Designing a minibinder for a DjlA N-terminal domain

How can a small protein cover a helical surface rich in leucine and valine while accommodating the charged groups scattered across it? That is the problem posed by this target, a co-chaperone DjlA N-terminal domain-containing protein from Gammaproteobacteria. All structures and effects here come from computation, and none has been confirmed by experiment.

Target sequence: MLSKVKLFFDNVLNGSESVVDTGDNTQLAAALLLVEVMNADHNIDEREKKAVQAGLKNIFDLSDEEVREIFEIAEDHAKDVVSLQKYTSILNSDLKPEEKLNLLEQIWRVVLSDDNVDKYEEHLVRQIAELLYIRHSDYIFARERAKSDAG

Starting binder, with 66 residues and three helices: MSIIDFLKFIYEKTDPDNKPKKFLLRVAIRILKNSKGGDSKKSIIIALILIQILIAIQKKQEKEKQ

Co-folded model of the target and the binder:
Amino acid sequence: MLSKVKLFFDNVLNGSESVVDTGDNTQLAAALLLVEVMNADHNIDEREKKAVQAGLKNIFDLSDEEVREIFEIAEDHAKDVVSLQKYTSILNSDLKPEEKLNLLEQIWRVVLSDDNVDKYEEHLVRQIAELLYIRHSDYIFARERAKSDAG
Amino acid sequence: MSIIDFLKFIYEKTDPDNKPKKFLLRVAIRILKNSKGGDSKKSIIIALILIQILIAIQKKQEKEKQ
Repeated sequence: MLSKVKLFFDNVLNGSESVVDTGDNTQLAAALLLVEVMNADHNIDEREKKAVQAGLKNIFDLSDEEVREIFEIAEDHAKDVVSLQKYTSILNSDLKPEEKLNLLEQIWRVVLSDDNVDKYEEHLVRQIAELLYIRHSDYIFARERAKSDAG
Repeated sequence: MSIIDFLKFIYEKTDPDNKPKKFLLRVAIRILKNSKGGDSKKSIIIALILIQILIAIQKKQEKEKQ
């Protein structure tokens, strides 16, 4: 039996139709995003987990079962490296070149938010640009735009 | 309480030396802040997929160090 959470995630992963979504699926995506980031390094203690679970129910009006399923999906992702090519394919098919450039610019604004550019973070931005097939000239353009706005 | 407020809460509770997780949180917050009104739905989905890509890259780099 497929839940609403699993159906939504399967549809995103299969690249069917679009990243544009209804209001219900938006709430599930936001909840999953929160859990994925929180649990990214497998270093969440049980008190943090309970606090996040309570917050998910209150903020997103999710049932206990929906919260449980979101955590199960996040745990499965944490144990297995999901195909990088599948995720990059979704962005490559759904984003126009201008949208890719805007996305890269926003990531650069994160990297440049203090004066101390972290080499690890710069490496991640370069890898994202390569996976999105962003031309080097566009990569430089996005970085320069983020620098001028950051002041 | 919004999702952005909750992400900021987690950010403040995350160990400052956990730079990979801090970066993921900052990226998620930035993407969500850059959207307003009707495009917020698309921005959440884009943020989710981007975070999955970043996590996969970070995990791949950890495996290569072993």

Each mutant is made from, and compared with, the reference: the best design so far. Mutations are always in the binder.

1. Problem: What does Leu50Trp/Ala56Leu do in helix 3? Solution: Predicted affinity falls sharply. Trp50 keeps leucine's contacts with target Ile107 and Ile128 and adds Leu91, Leu103 and Leu132, while Leu56 reaches target Tyr87. The extra bulk may crowd the interface, though either mutation could be responsible.

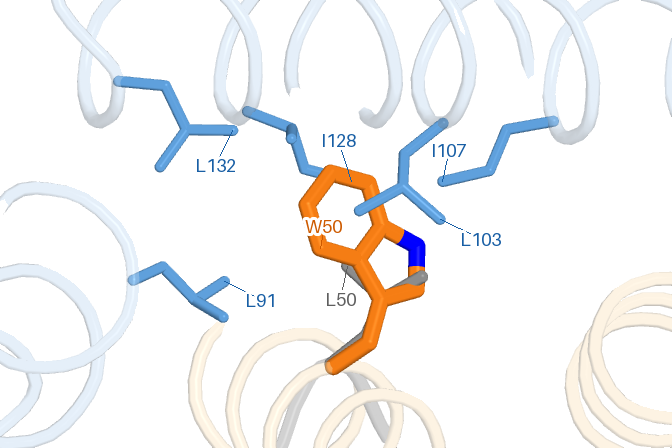
Leu50Trp near target Leu91, Leu103, Ile107, Ile128 and Leu132, with the old side chain gray, the new one orange and target residues blue. Only one of the repeated predictions is pictured each time, with dashes for its possible hydrogen bonds; the discussion ignores those that don't recur across predictions.

2. Problem: How does Asn34Thr/Ile55Lys, in helices 2 and 3, fare? Solution: Predicted affinity hardly moves. Thr34 still touches target Gln106, and Lys55 gains a salt bridge to target Glu36. Binder Leu54 loses target Leu124, perhaps offsetting that gain.

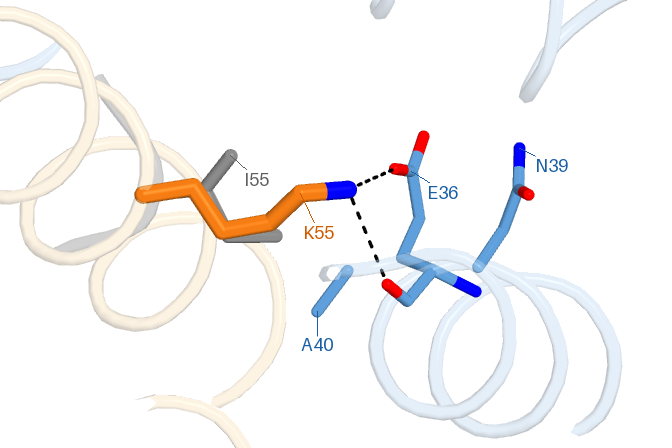
Ile55Lys with target Glu36, Asn39 and Ala40.

3. Problem: What follows from Lys42Arg/Gln52Arg in helix 3? Solution: Predicted affinity holds level. Arg42 keeps the salt bridge to target Glu99 and hydrogen-bonds to the Asp94 backbone. Arg52 turns a hydrogen bond with target Glu36 into a salt bridge, but binder Leu54 again loses target Leu124.

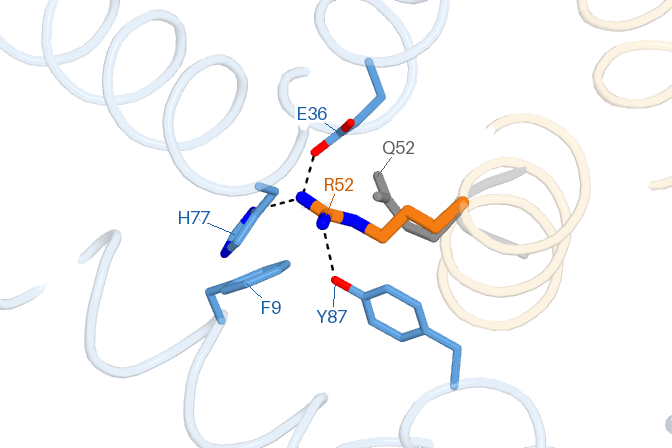
Gln52Arg with target Phe9, Glu36, His77 and Tyr87.

4. Problem: What about Asn18Gln/Leu50Asn, in the first loop and helix 3? Solution: Predicted affinity falls. Gln18 preserves the hydrogen bond to target Asp41, whereas Asn50 trades target Ile107 and Ile128 for Leu103. A polar amide probably suits these oily neighbors poorly. Together with mutant 1, this suggests a site for a medium-sized hydrophobic residue.

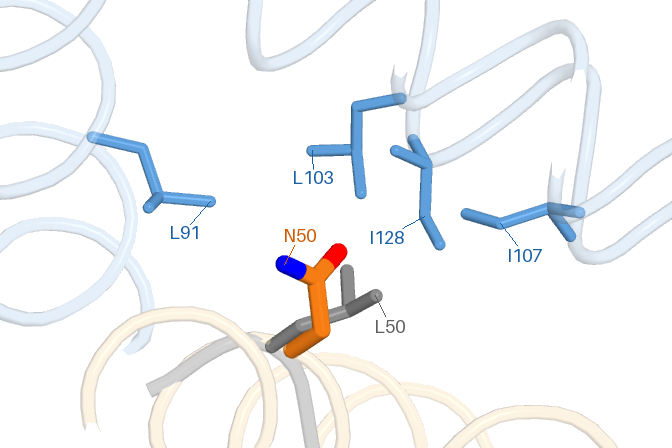
Leu50Asn with target Leu91, Leu103, Ile107 and Ile128.

5. Problem: How does helix 2 take Lys19Asn/Leu25Met? Solution: Predicted affinity stays about the same. Lys19 only grazed target Asp118, so there is little to lose. Met25 remains against target Val37 and reaches Met38, while binder Lys21 stops packing against that methionine.

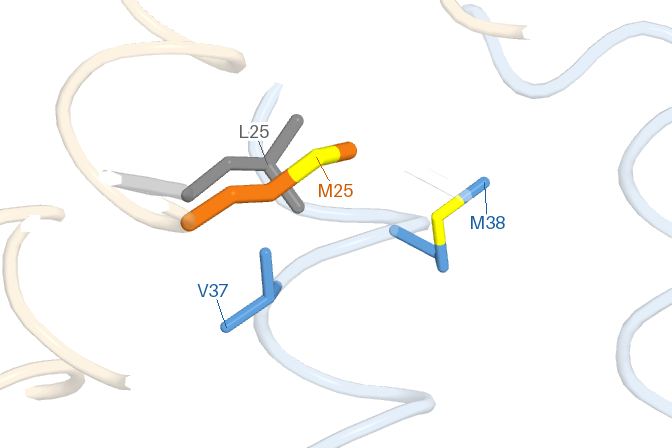
Leu25Met with target Val37 and Met38.

6. Problem: What happens with Asn18Tyr/Pro20Val, where the loop enters helix 2? Solution: Predicted affinity drops. Tyr18 rests against target Asp41 and His42 without asparagine's hydrogen bond, and Val20 hardly meets the target. Binder Lys21 loses its bond to the target's Met38 backbone, so the local geometry may be disturbed.

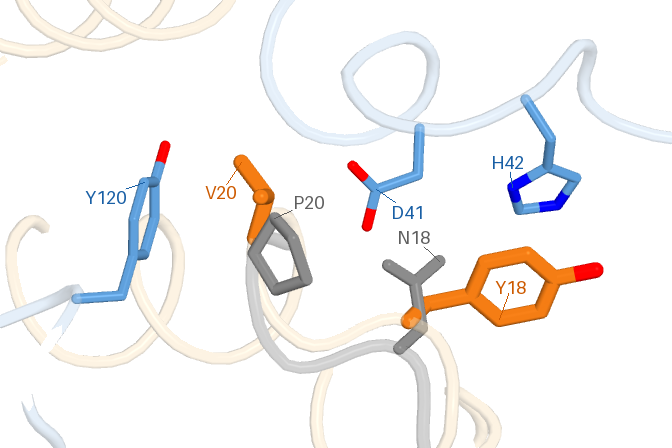
Asn18Tyr/Pro20Val with target Asp41, His42 and Tyr120.

7. Problem: Where does Phe23Trp/Arg30Thr/Gln52His, spanning helices 2 and 3, lead? Solution: To lower predicted affinity. Trp23 adds target Ile107 and a hydrogen bond to Glu121, and His52 keeps glutamine's partners. Thr30 loses arginine's hydrogen bond to target Gln106 and its contact with Arg109. That loss or tryptophan's bulk could be the cause.

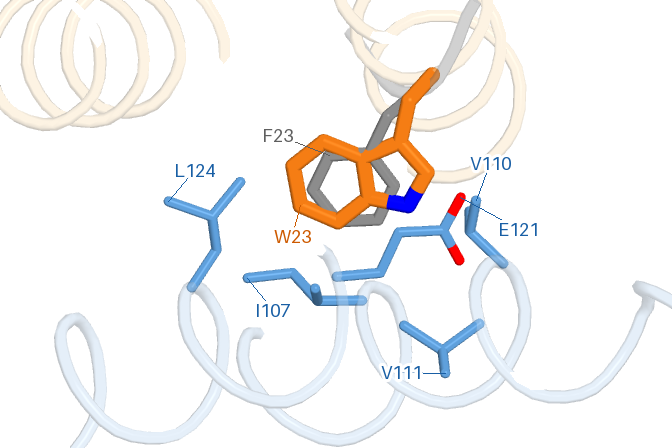
Phe23Trp with target Ile107, Val110, Val111, Glu121 and Leu124.

8. Problem: What does Asn18Gly/Leu54Pro do in the loop and helix 3? Solution: Predicted affinity is little changed. Gly18 gives up target Asp41, and Pro54 gives up Leu124 and Ile128, which is surprising to see tolerated, especially as proline disrupts helices. The binder shifts, and new helix 1 contacts may compensate.

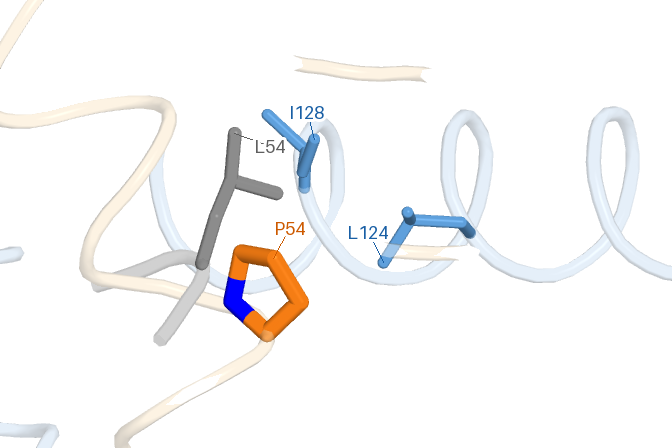
Leu54Pro with target Leu124 and Ile128.

9. Problem: How does Leu25Val/Val27Leu in helix 2 compare? Solution: Predicted affinity declines. Val25 still meets target Val37, and Leu27 adds target Ile107 to Val110. Although binder Gln52 stops packing against target Glu36, the contacts offer no clear explanation.

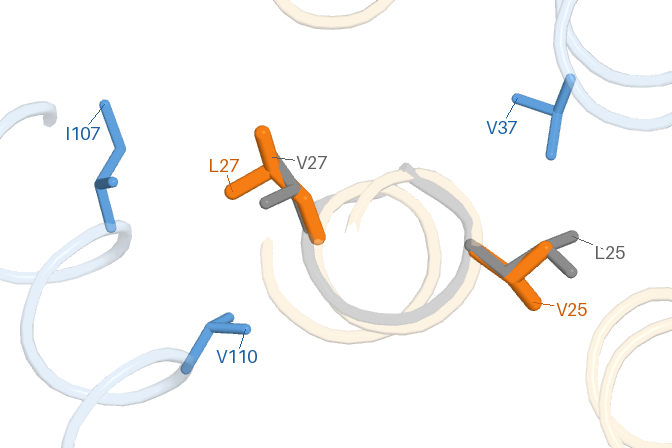
Leu25Val/Val27Leu with target Val37, Ile107 and Val110.

10. Problem: What comes of Lys42Arg/Leu48Phe/Gln61Tyr along helix 3? Solution: Predicted affinity rises, and this mutant becomes the reference. Arg42 bridges to target Asp94 as well as Glu99. Phe48 keeps target Leu32 and Leu33, exchanging Ala29 for Phe9 and Glu36. Tyr61 replaces hydrogen bonds to target His123 and Gln127 with packing against Tyr120 and His123. Broader packing and charge pairing may both help.

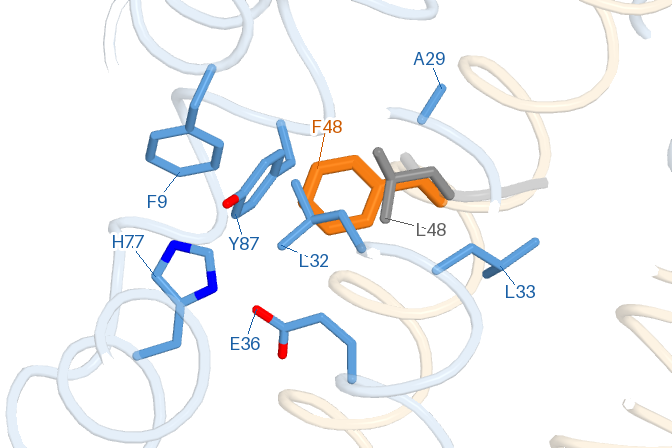
Leu48Phe with target Phe9, Ala29, Leu32, Leu33 and Glu36.

11. Problem: What is the effect of Ile53Val/Gln58Met in helix 3? Solution: There is no appreciable change in predicted affinity. The shorter Val53 loses target Leu91, while Met58 adds target Tyr120 to Leu124. Lost and gained packing may balance.

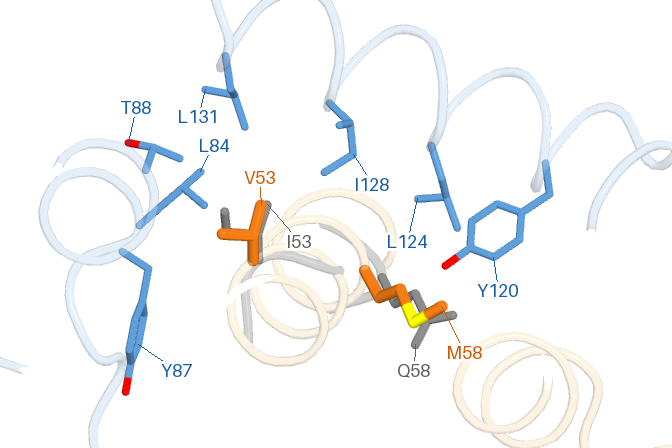
Ile53Val/Gln58Met with target Leu84, Tyr87, Thr88, Tyr120 and Leu124.

12. Problem: And Asn34Gln/Tyr61Asn, in helices 2 and 3? Solution: Predicted affinity is steady. Gln34 gains a hydrogen bond to target Gln106, and Asn61 swaps tyrosine's packing for a hydrogen bond to target Gln127. The ring at 61 thus appears replaceable, at least in this combination.

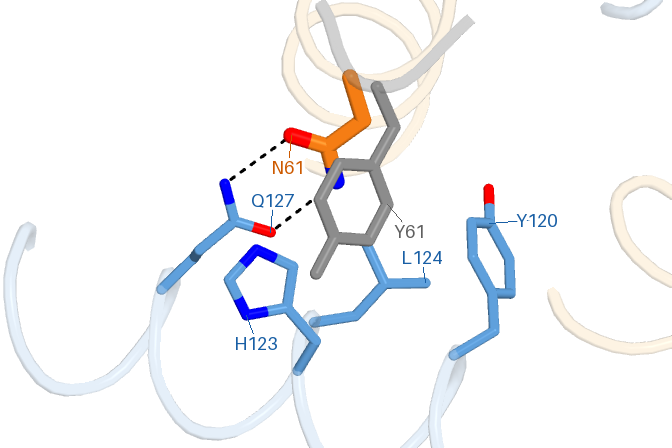
Tyr61Asn with target Tyr120, His123, Leu124 and Gln127.

13. Problem: How does Arg26Trp/Lys41Gln, in helices 2 and 3, perform? Solution: Predicted affinity falls. Trp26 still touches target Val110 but forfeits the bond to its backbone and the salt bridges to Asp114 and Glu121. Gln41 loses a bridge to target Glu17. Removing positive charge near these acids is a plausible cause.

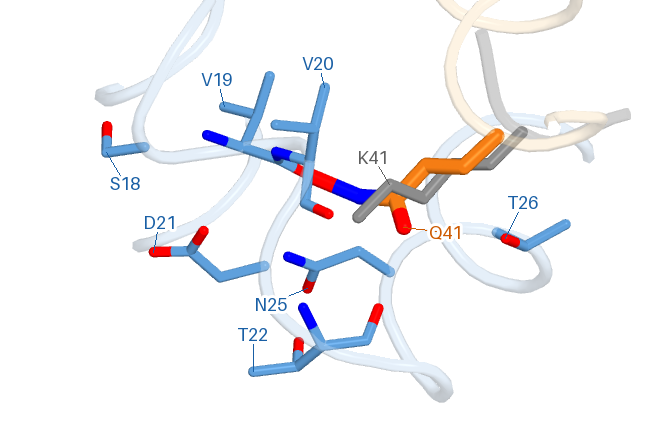
Lys41Gln with target Val19, Asp21, Asn25 and Thr26.

14. Problem: What results from Lys21Asp/Ile53His in helices 2 and 3? Solution: A steep fall in predicted affinity. Asp21 loses lysine's links to target Met38 and Glu48 and sets negative charge beside target Asp41. His53 hydrogen-bonds to target Thr88 but leaves Leu91 and Ile128. Repulsion and a polar ring in a hydrophobic patch could both contribute.

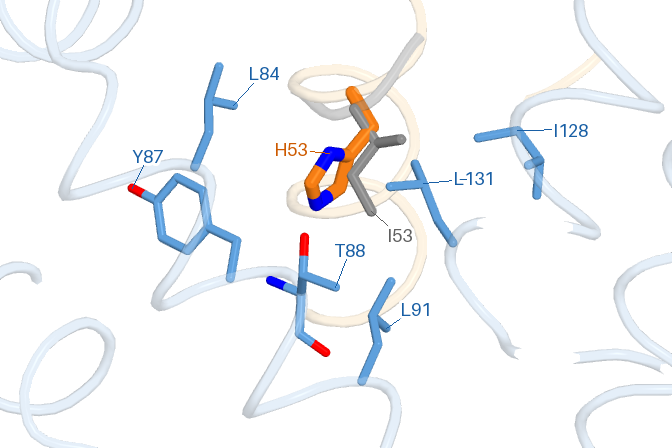
Ile53His with target Leu84, Tyr87, Thr88, Leu91 and Ile128.

15. Problem: What does Phe6Gln/Lys41Glu do in helices 1 and 3? Solution: Predicted affinity rises, making this the new reference. Gln6 loses target Val52 and Ile59, but binder Phe9 takes over Val52. Glu41 exchanges the bridge to target Glu17 for a hydrogen bond to Asn25, and binder Ala47 meets target Leu33. The binder may settle more snugly. Lys41 proves dispensable here, which points toward Arg26 as the costlier loss in mutant 13.

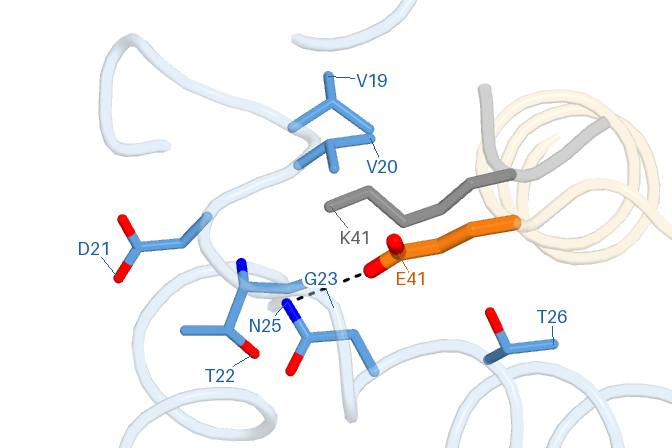
Lys41Glu with target Asp21, Thr22, Asn25 and Thr26.

16. Problem: How does Arg30Glu/Glu41Gly/Ile51Phe, in helices 2 and 3, turn out? Solution: Predicted affinity plunges. Glu30 replaces a like-charge approach to target Arg109 with a salt bridge but loses the hydrogen bond to Gln106. Gly41 abandons target Asn25, and Phe51 adds bulk against target Leu33, Glu36 and Val37. The new charge pair apparently cannot offset the other changes.

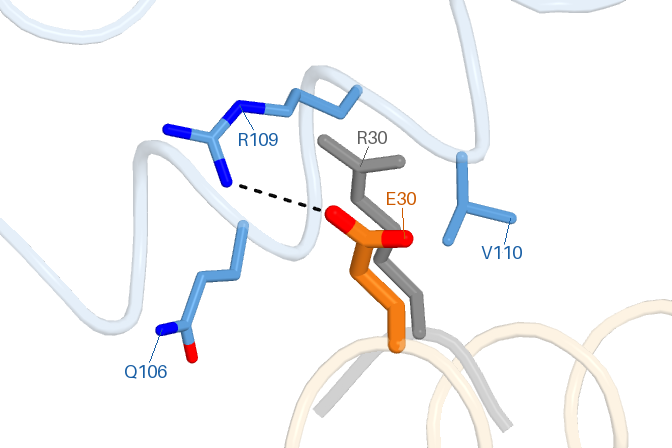
Arg30Glu with target Gln106, Arg109 and Val110.

17. Problem: What about Met1Gln/Lys21Arg, at the N-terminus and in helix 2? Solution: Predicted affinity goes down. Gln1 loses a marginal contact with target Ile59, while Arg21 adds bonds to target Asn43 and Glu48. Helix 1 slips away from target Val52, Gly55 and Phe60, which may outweigh those additions.

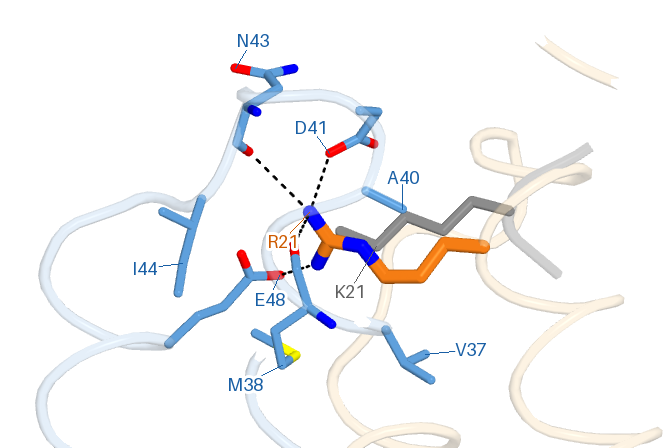
Lys21Arg with target Met38, Asp41, Asn43 and Glu48.

18. Problem: What follows from Leu32Phe/Ile45Val in helices 2 and 3? Solution: Predicted affinity falls. Phe32 makes fuller contact with target Leu33, and Val45 moves from grazing target Ala29 to touching Val5 and Phe9. These contacts do not account for the decline.

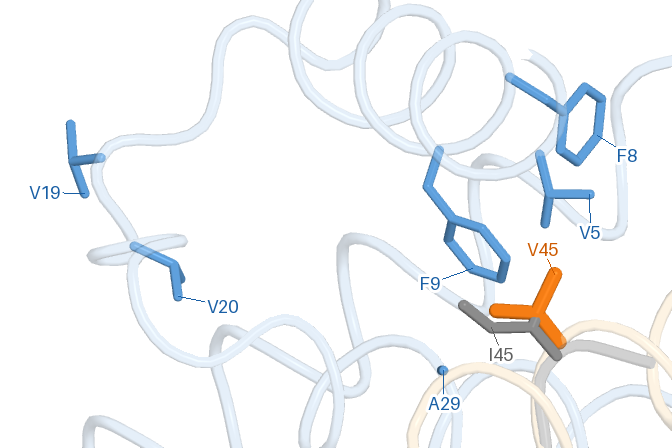
Ile45Val with target Val5, Phe9 and Ala29.

19. Problem: How does Gln52Arg/Ile57Leu in helix 3 fare? Solution: Predicted affinity rises, and the mutant becomes the reference. Arg52 adds a salt bridge to target Glu36 and hydrogen bonds to the His77 and Asp80 backbones. Leu57 releases target Leu124 but keeps Gln127, Ile128 and Leu131. Since Arg52 brought no net gain in mutant 3, any benefit may depend on Leu57 or the intervening mutations.

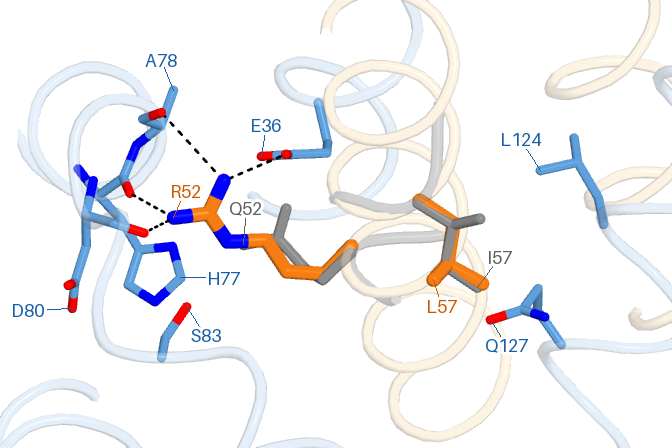
Gln52Arg/Ile57Leu with target Glu36, His77, Asp80, Leu124 and Gln127.

This last reference is the best design. It carries Phe6Gln/Lys41Glu/Lys42Arg/Leu48Phe/Gln52Arg/Ile57Leu/Gln61Tyr, its interface is modelled with confidence, and its predicted affinity is far above that of the starting binder.

Final sequence: MSIIDQLKFIYEKTDPDNKPKKFLLRVAIRILKNSKGGDSERSIIIAFILIRILIALQKKYEKEKQ

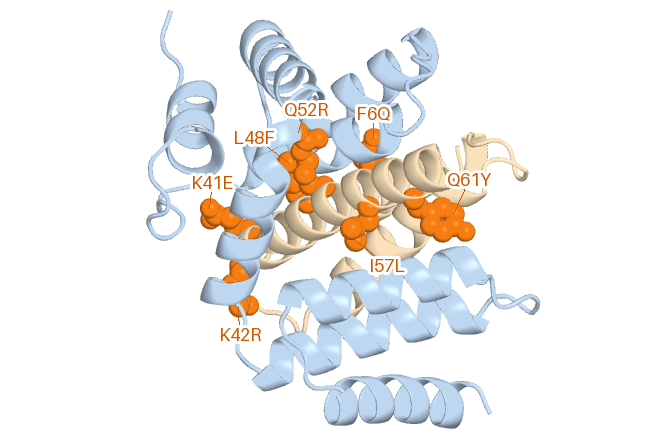
The final complex, with the target pale blue, the binder pale orange and side chains that differ from the start as orange spheres.

What does this target want? Every mutant combines mutations, so individual preferences remain inferences. The predictions favor a hydrophobic helix 3, with binder Phe48 against target Leu32 and Leu33, and medium-sized aliphatic residues at 50, 53 and 57 covering target Leu91, Ile107, Ile128 and Leu131. Binder Phe23 extends this packing to target Val110 and Leu124, while helix 1 covers target Leu34, Val52 and Phe60.

Around that core, the predictions favor positive charge facing the target's acids: Lys21 toward Asp41, Arg26 toward Glu121, Arg42 toward Asp94 and Glu99, and Arg52 toward Glu36. They also favor keeping binder Arg30 by target Gln106 and Glu41 by target Asn25, whereas binder positions 34 and 61 look more permissive. They argue against tryptophan or asparagine at 50, histidine at 53, an acid at 21, and any assumption that extra contacts alone make a better design.